The target is a STAS/SEC14 domain-containing protein from the Terrabacteria group.

Target sequence: MTTVQFKTDNSVELELLQKINQALPEELQQQYNDLSAKMRSQTITPEEHQDLLTLIDIVEQADGDRLQHLIQLSQLRNISLAELMKQLQIHPQLVYV

Starting antibody Fv, numbered sequentially along each chain: VH: QVQLVQSGAEVKKPGASVKVSCKASGYTLTPSAISWVRQAPGQGLEWMGVIEPDGDTKYAQKLQGRVTMTTDTSTSTAYMELRSLRSDDTAVYYCARLVPQVLNVWGQGTTVTVSS VL: DIQMTQSPSSLSASVGDRVTITCRASEDINFWLSWYQQKPGKAPKLLIYAADRLETGVPSRFSGSGSGTDFTLTISSLQPEDFATYYCQQAGKPITFGQGTKLEIK

This is the structural model for those sequences.
């Protein structure tokens, strides 16, 4: 009697979930929050302003990468992106400065 | 890198309205404000207004009452509608990403021609 | 509204020249001044922000200086691709631009 094993896409799905759940490093998030507060209070220096613009670009790139992984996972699960985001309880991040 | 891609050229008659779209390209969600700037033929840049990510707007006083700016965050698209068009509204209309104090990414521009 | 006045309105210069364009604000804007380059038929391109910070990818021959009300854009050695119109911008509410400086290459 031959045992048949079925391989699943669990490793691909797990890799996508890890990438989707990857947060910015705590240090970058704290730096972003601190610089944003300085911008709002008008105490930011030109050097700090340049750092804030760089962090904004990092956040936007990470949001784009995350969306790409969400699209890939929705295709793997054969559901819409909106349904996937509902299942994962994900909302787009908004960055106000 | 974020790109802003605008809708195509429009030809309108006086009194009509125009709605220009501005889509952030790729998979990037846009966390920053979008400003709209126009340029009449042979003229300088004129700021029209800004829409913040939360939907709050500020318009140039000259355009107050004739302009509406909106966003659709699910498609990363900003819109500018200008109503009651006049011949002096003939211009190239740009969207630009407003990061703190800086317009660092610009759309390619949309030509709007208003003629009878 | 804060008025931005550029000088000169136009100029002609030769390749290799040092070019200086000035911008005056009607009130103190600290360092919140940007410079843009616009070539015919193209969208403006950011060159300098926060008075003297060079945007990524902008050649080092471009530099900015000033604070308060008086600001300067300098091109240290003019190149053929630098013919364009240059605008300064202050970042208040409302945002306002200078009237532009058209730079023509002889």
């Amino acid at each position: 009697m031959t045992t048949v094993q079925f391989k699943t896409d669990n490793s691909v799905e797990l890799e996508l979930l890890q990438k989707i759940n990857q947060a910015l490093p705590e240090e970058l998030q704290q730096q972003y929050n601190d610089l944003s507060a300085k911008m709002r209070s008008q105490t930011i220096t030109p050097e700090e302003h340049q750092d804030l613009l760089t962090l904004i670009d990092i956040v936007e790139q990470a949001d784009g990468d995350r969306l790409q992984h969400l699209i890939q996972l929705s295709q793997l699960r054969n559901i819409s992106l909106a349904e996937l985001m509902k299942q994962l309880q994900i909302h787009p991040q908004l960055v106000y400065v | 890198q974020v790109q802003l891609v605008q809708s195509g050229a429009e030809v309108k008659k006086p009194g009509a309205s125009v709605k220009v779209s501005c889509k952030a390209s790729g998979y990037t969600l846009t966390p920053s404000a979008i400003s709209w700037v126009r340029q009449a033929p042979g003229q300088g840049l004129e700021w029209m207004g800004v829409i913040e990510p939360d939907g709050d707007t500020k318009y140039a006083q000259k355009l107050q009452g004739r302009v509406t700016m909106t966003t659709d965050t699910s498609t990363s698209t900003a819109y500018m509608e200008l109503r009651s068009l006049r011949s002096d509204d003939t211009a190239v209309y740009y969207c630009a990403r407003l990061v703190p104090q800086v317009l660092n990414v610009w759309g390619q521009g949309t030509t709007v021609t208003v003629s009878s | 509204d804060i008025q931005m006045t550029q000088s000169p309105s136009s100029l002609s210069a030769s390749v290799g020249d040092r070019v200086t364009i000035t911008c005056r604000a009607s009130e103190d804007i600290n360092f919140w001044l940007s410079w843009y380059q616009q070539k015919p038929g193209k969208a403006p391109k950011l060159l300098i922000y926060a008075a003297d910070r060079l945007e990524t990818g902008v050649p080092s021959r471009f530099s900015g200086s000033g604070s308060g009300t008086d600001f300067t854009l300098t091109i240290s050695s003019l190149q053929p691709e630098d013919f364009a119109t240059y605008y300064c911008q202050q970042a208040g509410k409302p945002i306002t631009f200078g009237q532009g400086t058209k730079l023509e290459i002889k």

All structures here are modeled, so every binding effect is a prediction rather than a measurement.

## Mutant 1

Where does heavy leucine 29 to arginine, with light tyrosine 49 to serine, land relative to the starting design, our baseline? Below it, by prediction. Heavy Leu29, in CDR-H1, rests against target Asp63, while the light framework's Tyr49 covers target His49, Gln50 and Leu53 and hydrogen-bonds to Gln50. Serine probably cannot fill that space, but the mutant's pose is uncertain and either substitution could be responsible.

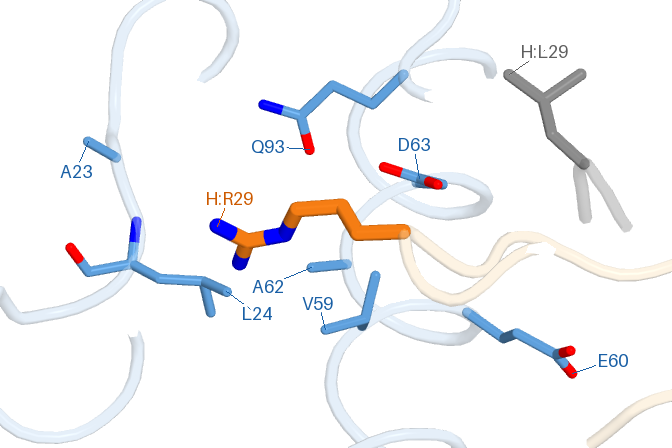
Heavy leucine 29 to arginine, overlaid near target Glu60 and Asp63, with the old side chain gray, the new orange and target residues blue. Throughout, dashed lines are the polar contacts of just the one model drawn; a bond that most other predictions lack is treated as absent in the text.

## Mutant 2

Does heavy tyrosine 27 to phenylalanine favor binding or disfavor it? Neither, the prediction suggests. Without its hydroxyl, this CDR-H1 ring leaves target Leu67 and Ile71. Heavy Leu29 also loses target Asp63, while heavy Ser74 gains target Leu81, perhaps compensating.

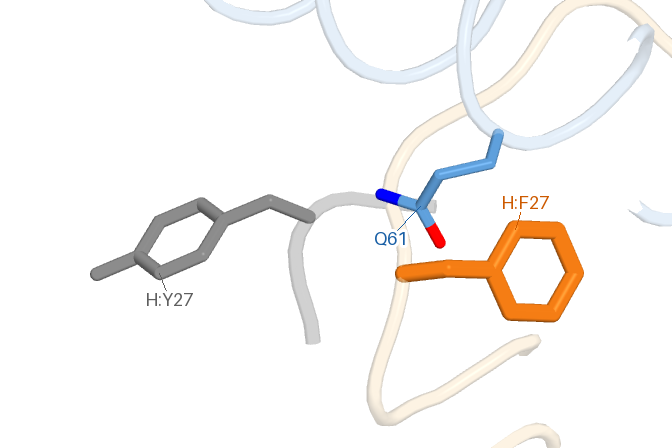
Heavy tyrosine 27 to phenylalanine, overlaid near target Gln61.

## Mutant 3

How should heavy aspartate 54 to glutamate rank against the baseline? Level in predicted binding. This CDR-H2 aspartate has no steady target contact, so lengthening it plausibly matters little, although the mutant's placement is unreliable.

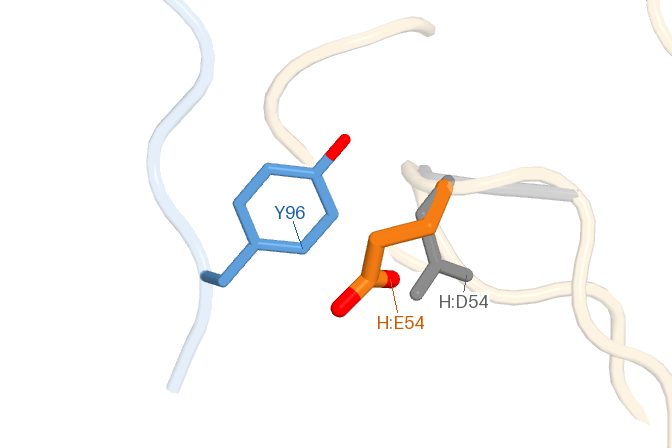
Heavy aspartate 54 to glutamate, overlaid near target Tyr96.

## Mutant 4

Is heavy asparagine 104 to aspartate neutral for binding? Yes, as modeled. Asn104, in CDR-H3, makes no lasting contact with the target. The mutant's pose is unresolved, leaving the new charge's surroundings unknown.

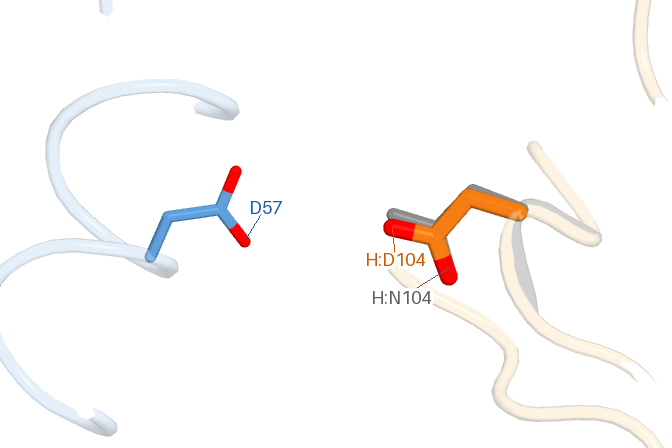
Heavy asparagine 104 to aspartate, overlaid near target Asp57.

## Mutant 5

Where does heavy proline 53 to leucine land? On par with the baseline, computationally. This CDR-H2 position trades a glancing touch on target Val95 for one on Tyr96, apparently burying little either way. Light Arg53 loses its salt bridge to target Glu47 without evident cost.

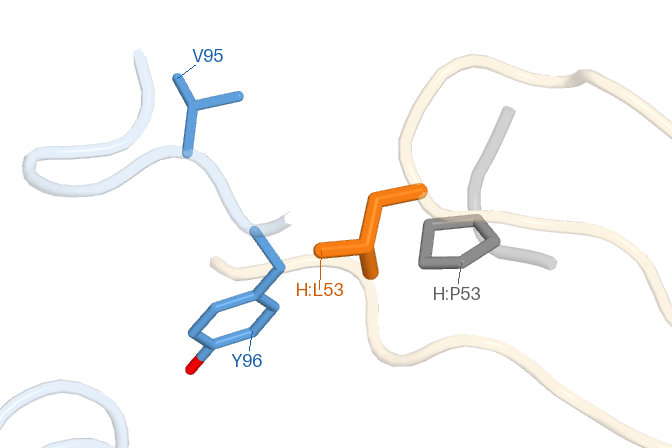
Heavy proline 53 to leucine, beside target Val95 and Tyr96.

## Mutant 6

Does heavy aspartate 54 to methionine, with heavy arginine 97 to isoleucine, favor binding? It is predicted to disfavor it. Heavy Asp54 has no steady partner, but Arg97 in CDR-H3 forms salt bridges with target Asp57 and Glu60, which isoleucine cannot do. That is the likelier cause, though it is not tested alone and no dependable pose emerges.

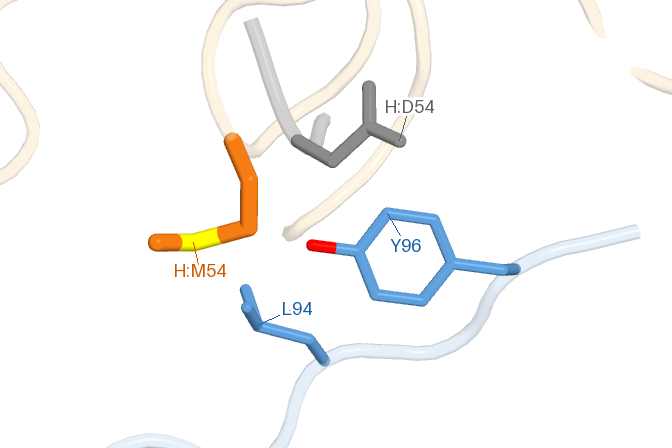
Heavy aspartate 54 to methionine, overlaid near target Leu94 and Tyr96.

## Mutant 7

How should heavy leucine 29 to asparagine rank? Level with the baseline in predicted binding. The leucine lies against target Asp63, a charged residue, so a similarly sized polar side chain may serve equally well. The new contacts are uncertain.

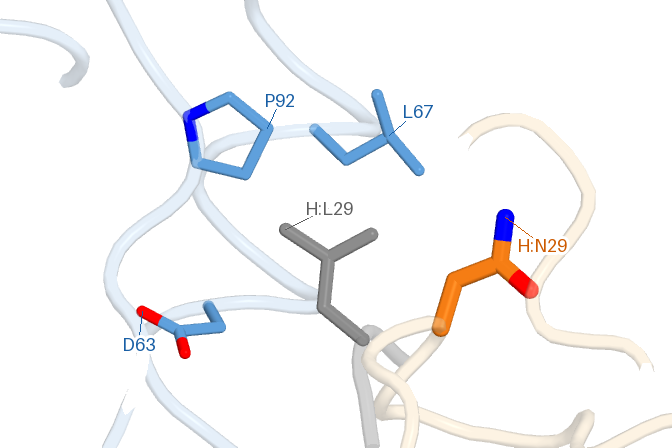
Heavy leucine 29 to asparagine, overlaid near target Asp63, Leu67 and Pro92.

## Mutant 8

Is heavy tyrosine 27 to threonine, with heavy valine 99 to isoleucine, neutral? No, it is predicted to be beneficial, and becomes the baseline. Threonine only grazes target Asp63 and Leu67, where tyrosine lay against Leu67 and Ile71. In CDR-H3, isoleucine keeps valine's partners, target Leu53 and Ile56, and its extra carbon may fill this hydrophobic helix face better. Neither substitution is isolated. The gain comes despite lost contacts from heavy Arg97 to target Asp57, light Phe31 to Thr45, and light Arg53 to Glu47.

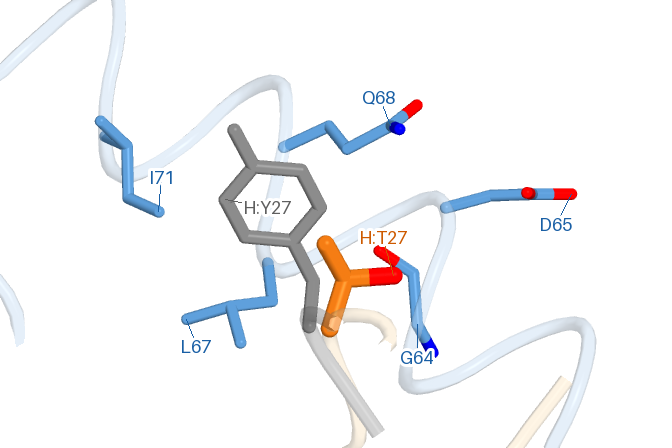
Heavy tyrosine 27 to threonine, near target Leu67, Gln68 and Ile71.

## Mutant 9

Where does heavy leucine 98 to phenylalanine, with light tyrosine 49 to phenylalanine, land? Below the baseline, by prediction. Heavy Leu98, in CDR-H3, touches the target's terminal Val97, and light Tyr49 meets target His49 and Leu53. Crowding from the new heavy-chain ring or loss of the hydroxyl could matter, but no reliable pose distinguishes them.

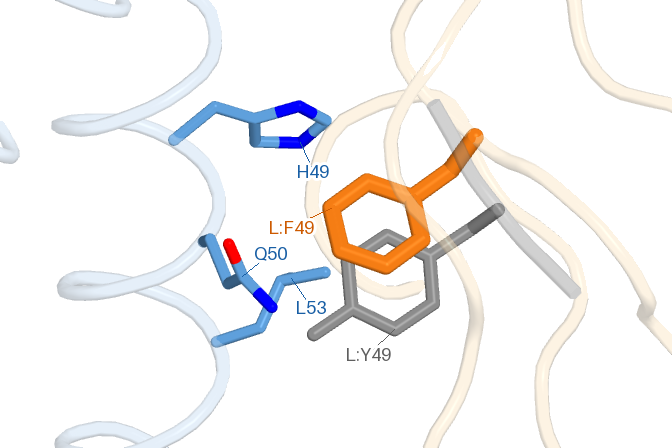
Light tyrosine 49 to phenylalanine, beside target His49, Gln50 and Leu53.

## Mutant 10

Does combining heavy threonine 27 to tyrosine, heavy proline 100 to alanine and light arginine 53 to glutamine favor binding? It does in the prediction, and all three enter the baseline. The restored tyrosine settles against target Leu67. In CDR-L2, glutamine lies against target Gln50, to which arginine hydrogen-bonded.

In CDR-H3, alanine gives up proline's contacts with target Met39, Leu52 and Ile56 but keeps the backbone hydrogen bond to His49. It adds a backbone-to-backbone bond with target Val97, plausibly using the amide hydrogen that proline lacks. Heavy Thr30 and Ile99 gain target Tyr96, with Ile99 leaving Leu53, and light Phe31 regains target Thr45. Engaging the target's C-terminal tail may explain the gain, though no single substitution can be credited.

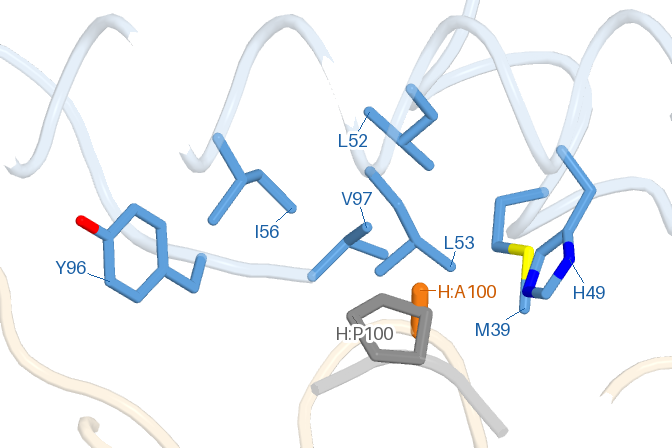
Heavy proline 100 to alanine, among target Met39, His49, Ile56 and Val97.

## Mutant 11

How should heavy threonine 30 to tryptophan, proline 31 to glycine and valine 102 to tyrosine rank together? Far below the baseline in predicted binding. Thr30, in CDR-H1, hydrogen-bonds to target Asp63 and touches Leu94 and Tyr96. Tryptophan loses those bonds and spreads across target Leu67, Met85, Pro92 and their neighbors. Glycine exchanges proline's contact with target Pro92 for a backbone bond to Val95, while heavy Tyr102 meets target Leu53.

The pose shifts, separating heavy Leu29 from target Asp63 and Arg66 and breaking heavy Ala100's bond to target Val97. Broader contact apparently cannot replace the lost hydrogen bonds.

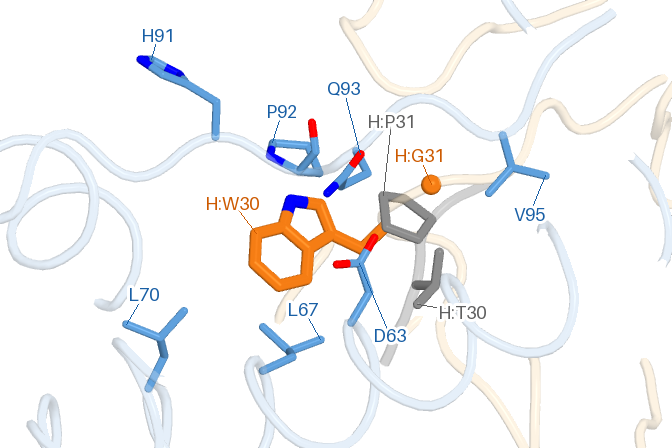
Heavy threonine 30 to tryptophan and proline 31 to glycine, overlaid near target Asp63, Leu67, Pro92 and Val95.

## Mutant 12

Is light glutamine 53 to serine neutral? Yes, as computed. The shorter side chain only brushes target Gln50, and heavy Ala100 picks up target Met39. Close contact with Gln50 seems dispensable here.

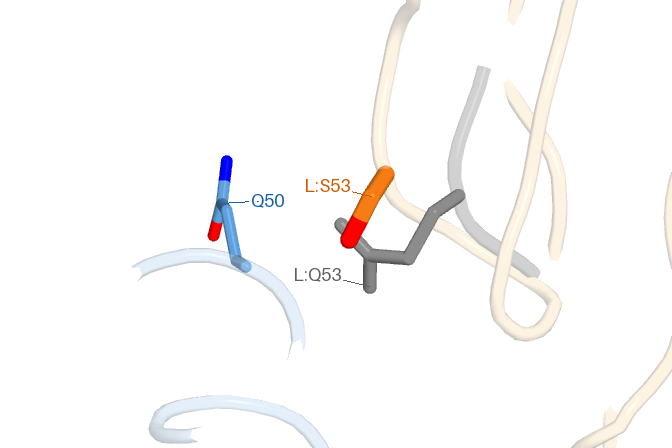
Light glutamine 53 to serine, beside target Gln50.

## Mutant 13

Where does heavy leucine 29 to aspartate, with light phenylalanine 31 to tryptophan and light tryptophan 32 to valine, land? Far below the baseline, by prediction. In CDR-L1, Phe31 covers target Ile44, Thr45 and Pro46, and Trp32 meets Met39, Ile44 and His49. Valine would shrink that aromatic cover, while heavy Asp29 could repel target Asp63. With the pose unsettled, both explanations are tentative.

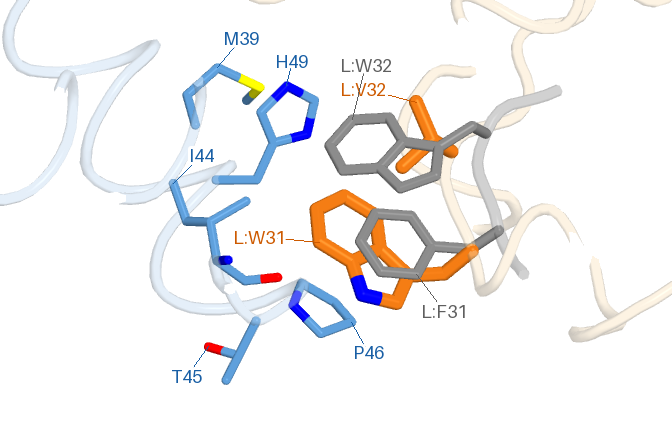
Light phenylalanine 31 to tryptophan and tryptophan 32 to valine, near target Met39, Ile44, Pro46 and His49.

## Mutant 14

Does heavy valine 102 to leucine favor binding? It strongly favors predicted binding, and becomes the baseline. Valine, in CDR-H3, only skims target His49 and Leu53, whereas the longer leucine nestles against Leu53, probably burying more hydrophobic surface. Elsewhere, heavy Tyr27 gains target Leu81, Ala82 and Met85. This substitution alone earns the credit, though part of its effect may be indirect.

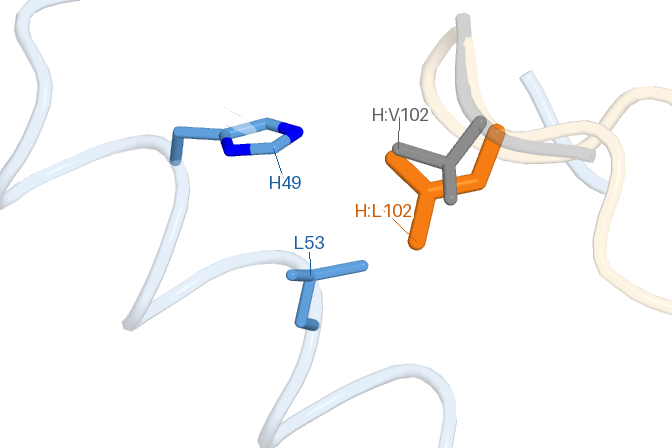
Heavy valine 102 to leucine, beside target His49 and Leu53.

## Mutant 15

How should heavy isoleucine 99 to tryptophan, heavy leucine 102 to asparagine and light tryptophan 32 to histidine rank together? Far below the baseline in predicted binding. Tryptophan may overcrowd isoleucine's place against target Ile56 and Tyr96, polar asparagine is a poor match for target Leu53, and histidine offers less surface to target Met39, Ile44 and His49. No trustworthy pose confirms these inferences.

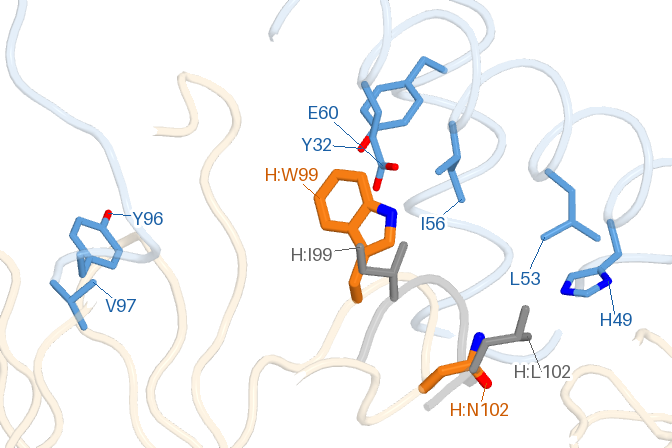
Heavy isoleucine 99 to tryptophan and leucine 102 to asparagine, near target Leu53, Ile56 and Tyr96.

## Mutant 16

Is heavy proline 31 to phenylalanine neutral? No, it is predicted to be detrimental. Proline sits against target Pro92 and Val95, with a backbone bond to Tyr96. Phenylalanine instead makes backbone bonds to Gln93 and Val95. Heavy Leu29 and Pro53 gain tail contacts, but heavy Tyr27 loses target Leu81, Ala82 and Met85. The tail seems to pair differently, at the expense of hydrophobic contact.

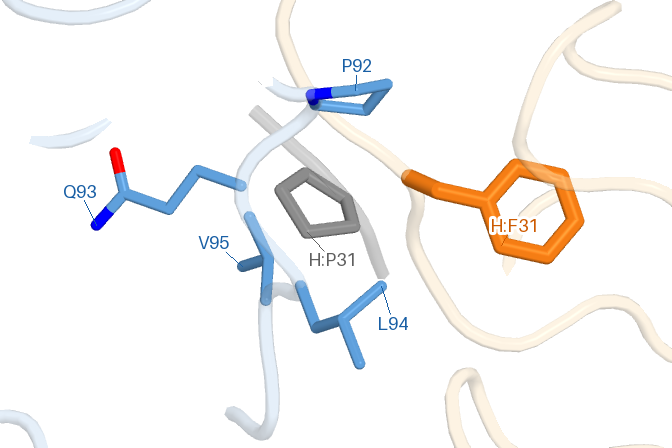
Heavy proline 31 to phenylalanine, beside target Pro92, Gln93, Leu94 and Val95.

## Mutant 17

Where does heavy isoleucine 99 to valine, alanine 100 to proline and leucine 102 to valine land? Far below the baseline, by prediction. Restoring the starting CDR-H3 shifts the pose. Val99 trades target Tyr96 for Leu53, Pro100 regains Met39 and Ile56 but loses the Val97 bond, and Val102 merely skims Leu53. Heavy Tyr27 leaves target Leu81, Ala82 and Met85. Added contacts, including heavy Arg97's salt bridge to target Asp57, apparently cannot compensate.

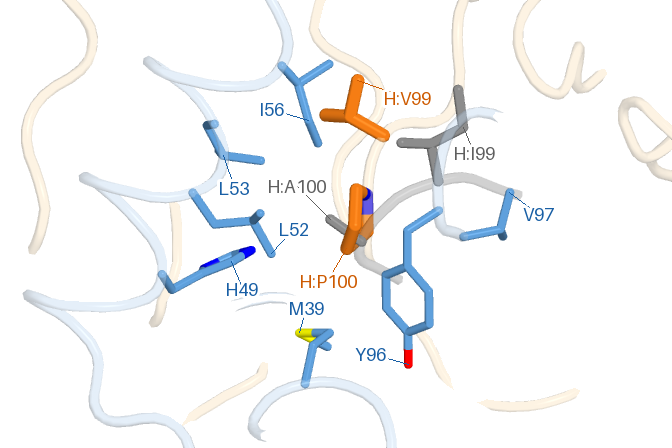
Heavy alanine 100 to proline and isoleucine 99 to valine, near target Met39, Leu53, Ile56 and Val97.

## What this target wants

The best design is mutant 14, predicted to bind far better than the start, with a confidently modeled interface. It carries heavy Ile99, Ala100 and Leu102 and light Gln53.

Final sequence: VH: QVQLVQSGAEVKKPGASVKVSCKASGYTLTPSAISWVRQAPGQGLEWMGVIEPDGDTKYAQKLQGRVTMTTDTSTSTAYMELRSLRSDDTAVYYCARLIAQLLNVWGQGTTVTVSS VL: DIQMTQSPSSLSASVGDRVTITCRASEDINFWLSWYQQKPGKAPKLLIYAADQLETGVPSRFSGSGSGTDFTLTISSLQPEDFATYYCQQAGKPITFGQGTKLEIK

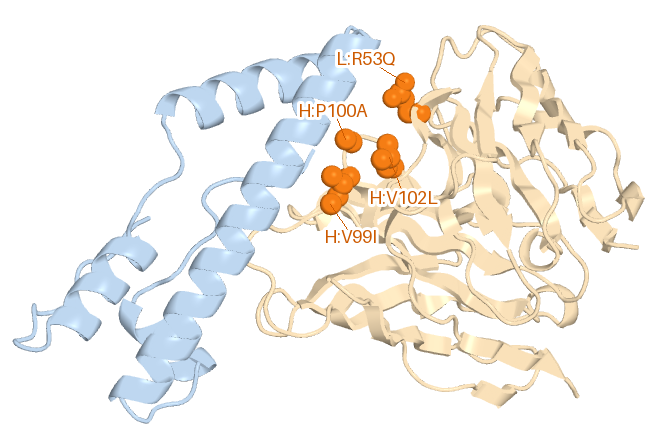
The final complex, with the target pale blue, the binder pale orange and side chains that differ from the start as orange spheres.

The predictions favor medium-sized aliphatic side chains in CDR-H3, most clearly heavy Leu102 against target Leu53, alongside heavy Ile99 against Ile56 and Tyr96. They also favor holding the target's tail through backbone bonds from heavy Ala100 and compact Pro31, with small, polar heavy Thr30 bonding to target Asp63.

The preferred design keeps positively charged heavy Arg97 opposite target Glu60 and heavy Tyr27 on the hydrophobic patch around target Leu67 and Met85. Aromatic light Phe31, Trp32 and Tyr49 cover the target from Met39 to Leu53. Light 53 and heavy 53, 54 and 104 tolerate the single substitutions tried.

The models argue against phenylalanine at heavy 31. Less certainly, since these substitutions come in combinations, they discourage bulky rings at heavy 30, 98 or 99, charge at heavy 29, a polar heavy 102, loss of heavy Arg97, and smaller side chains at light 32 or 49.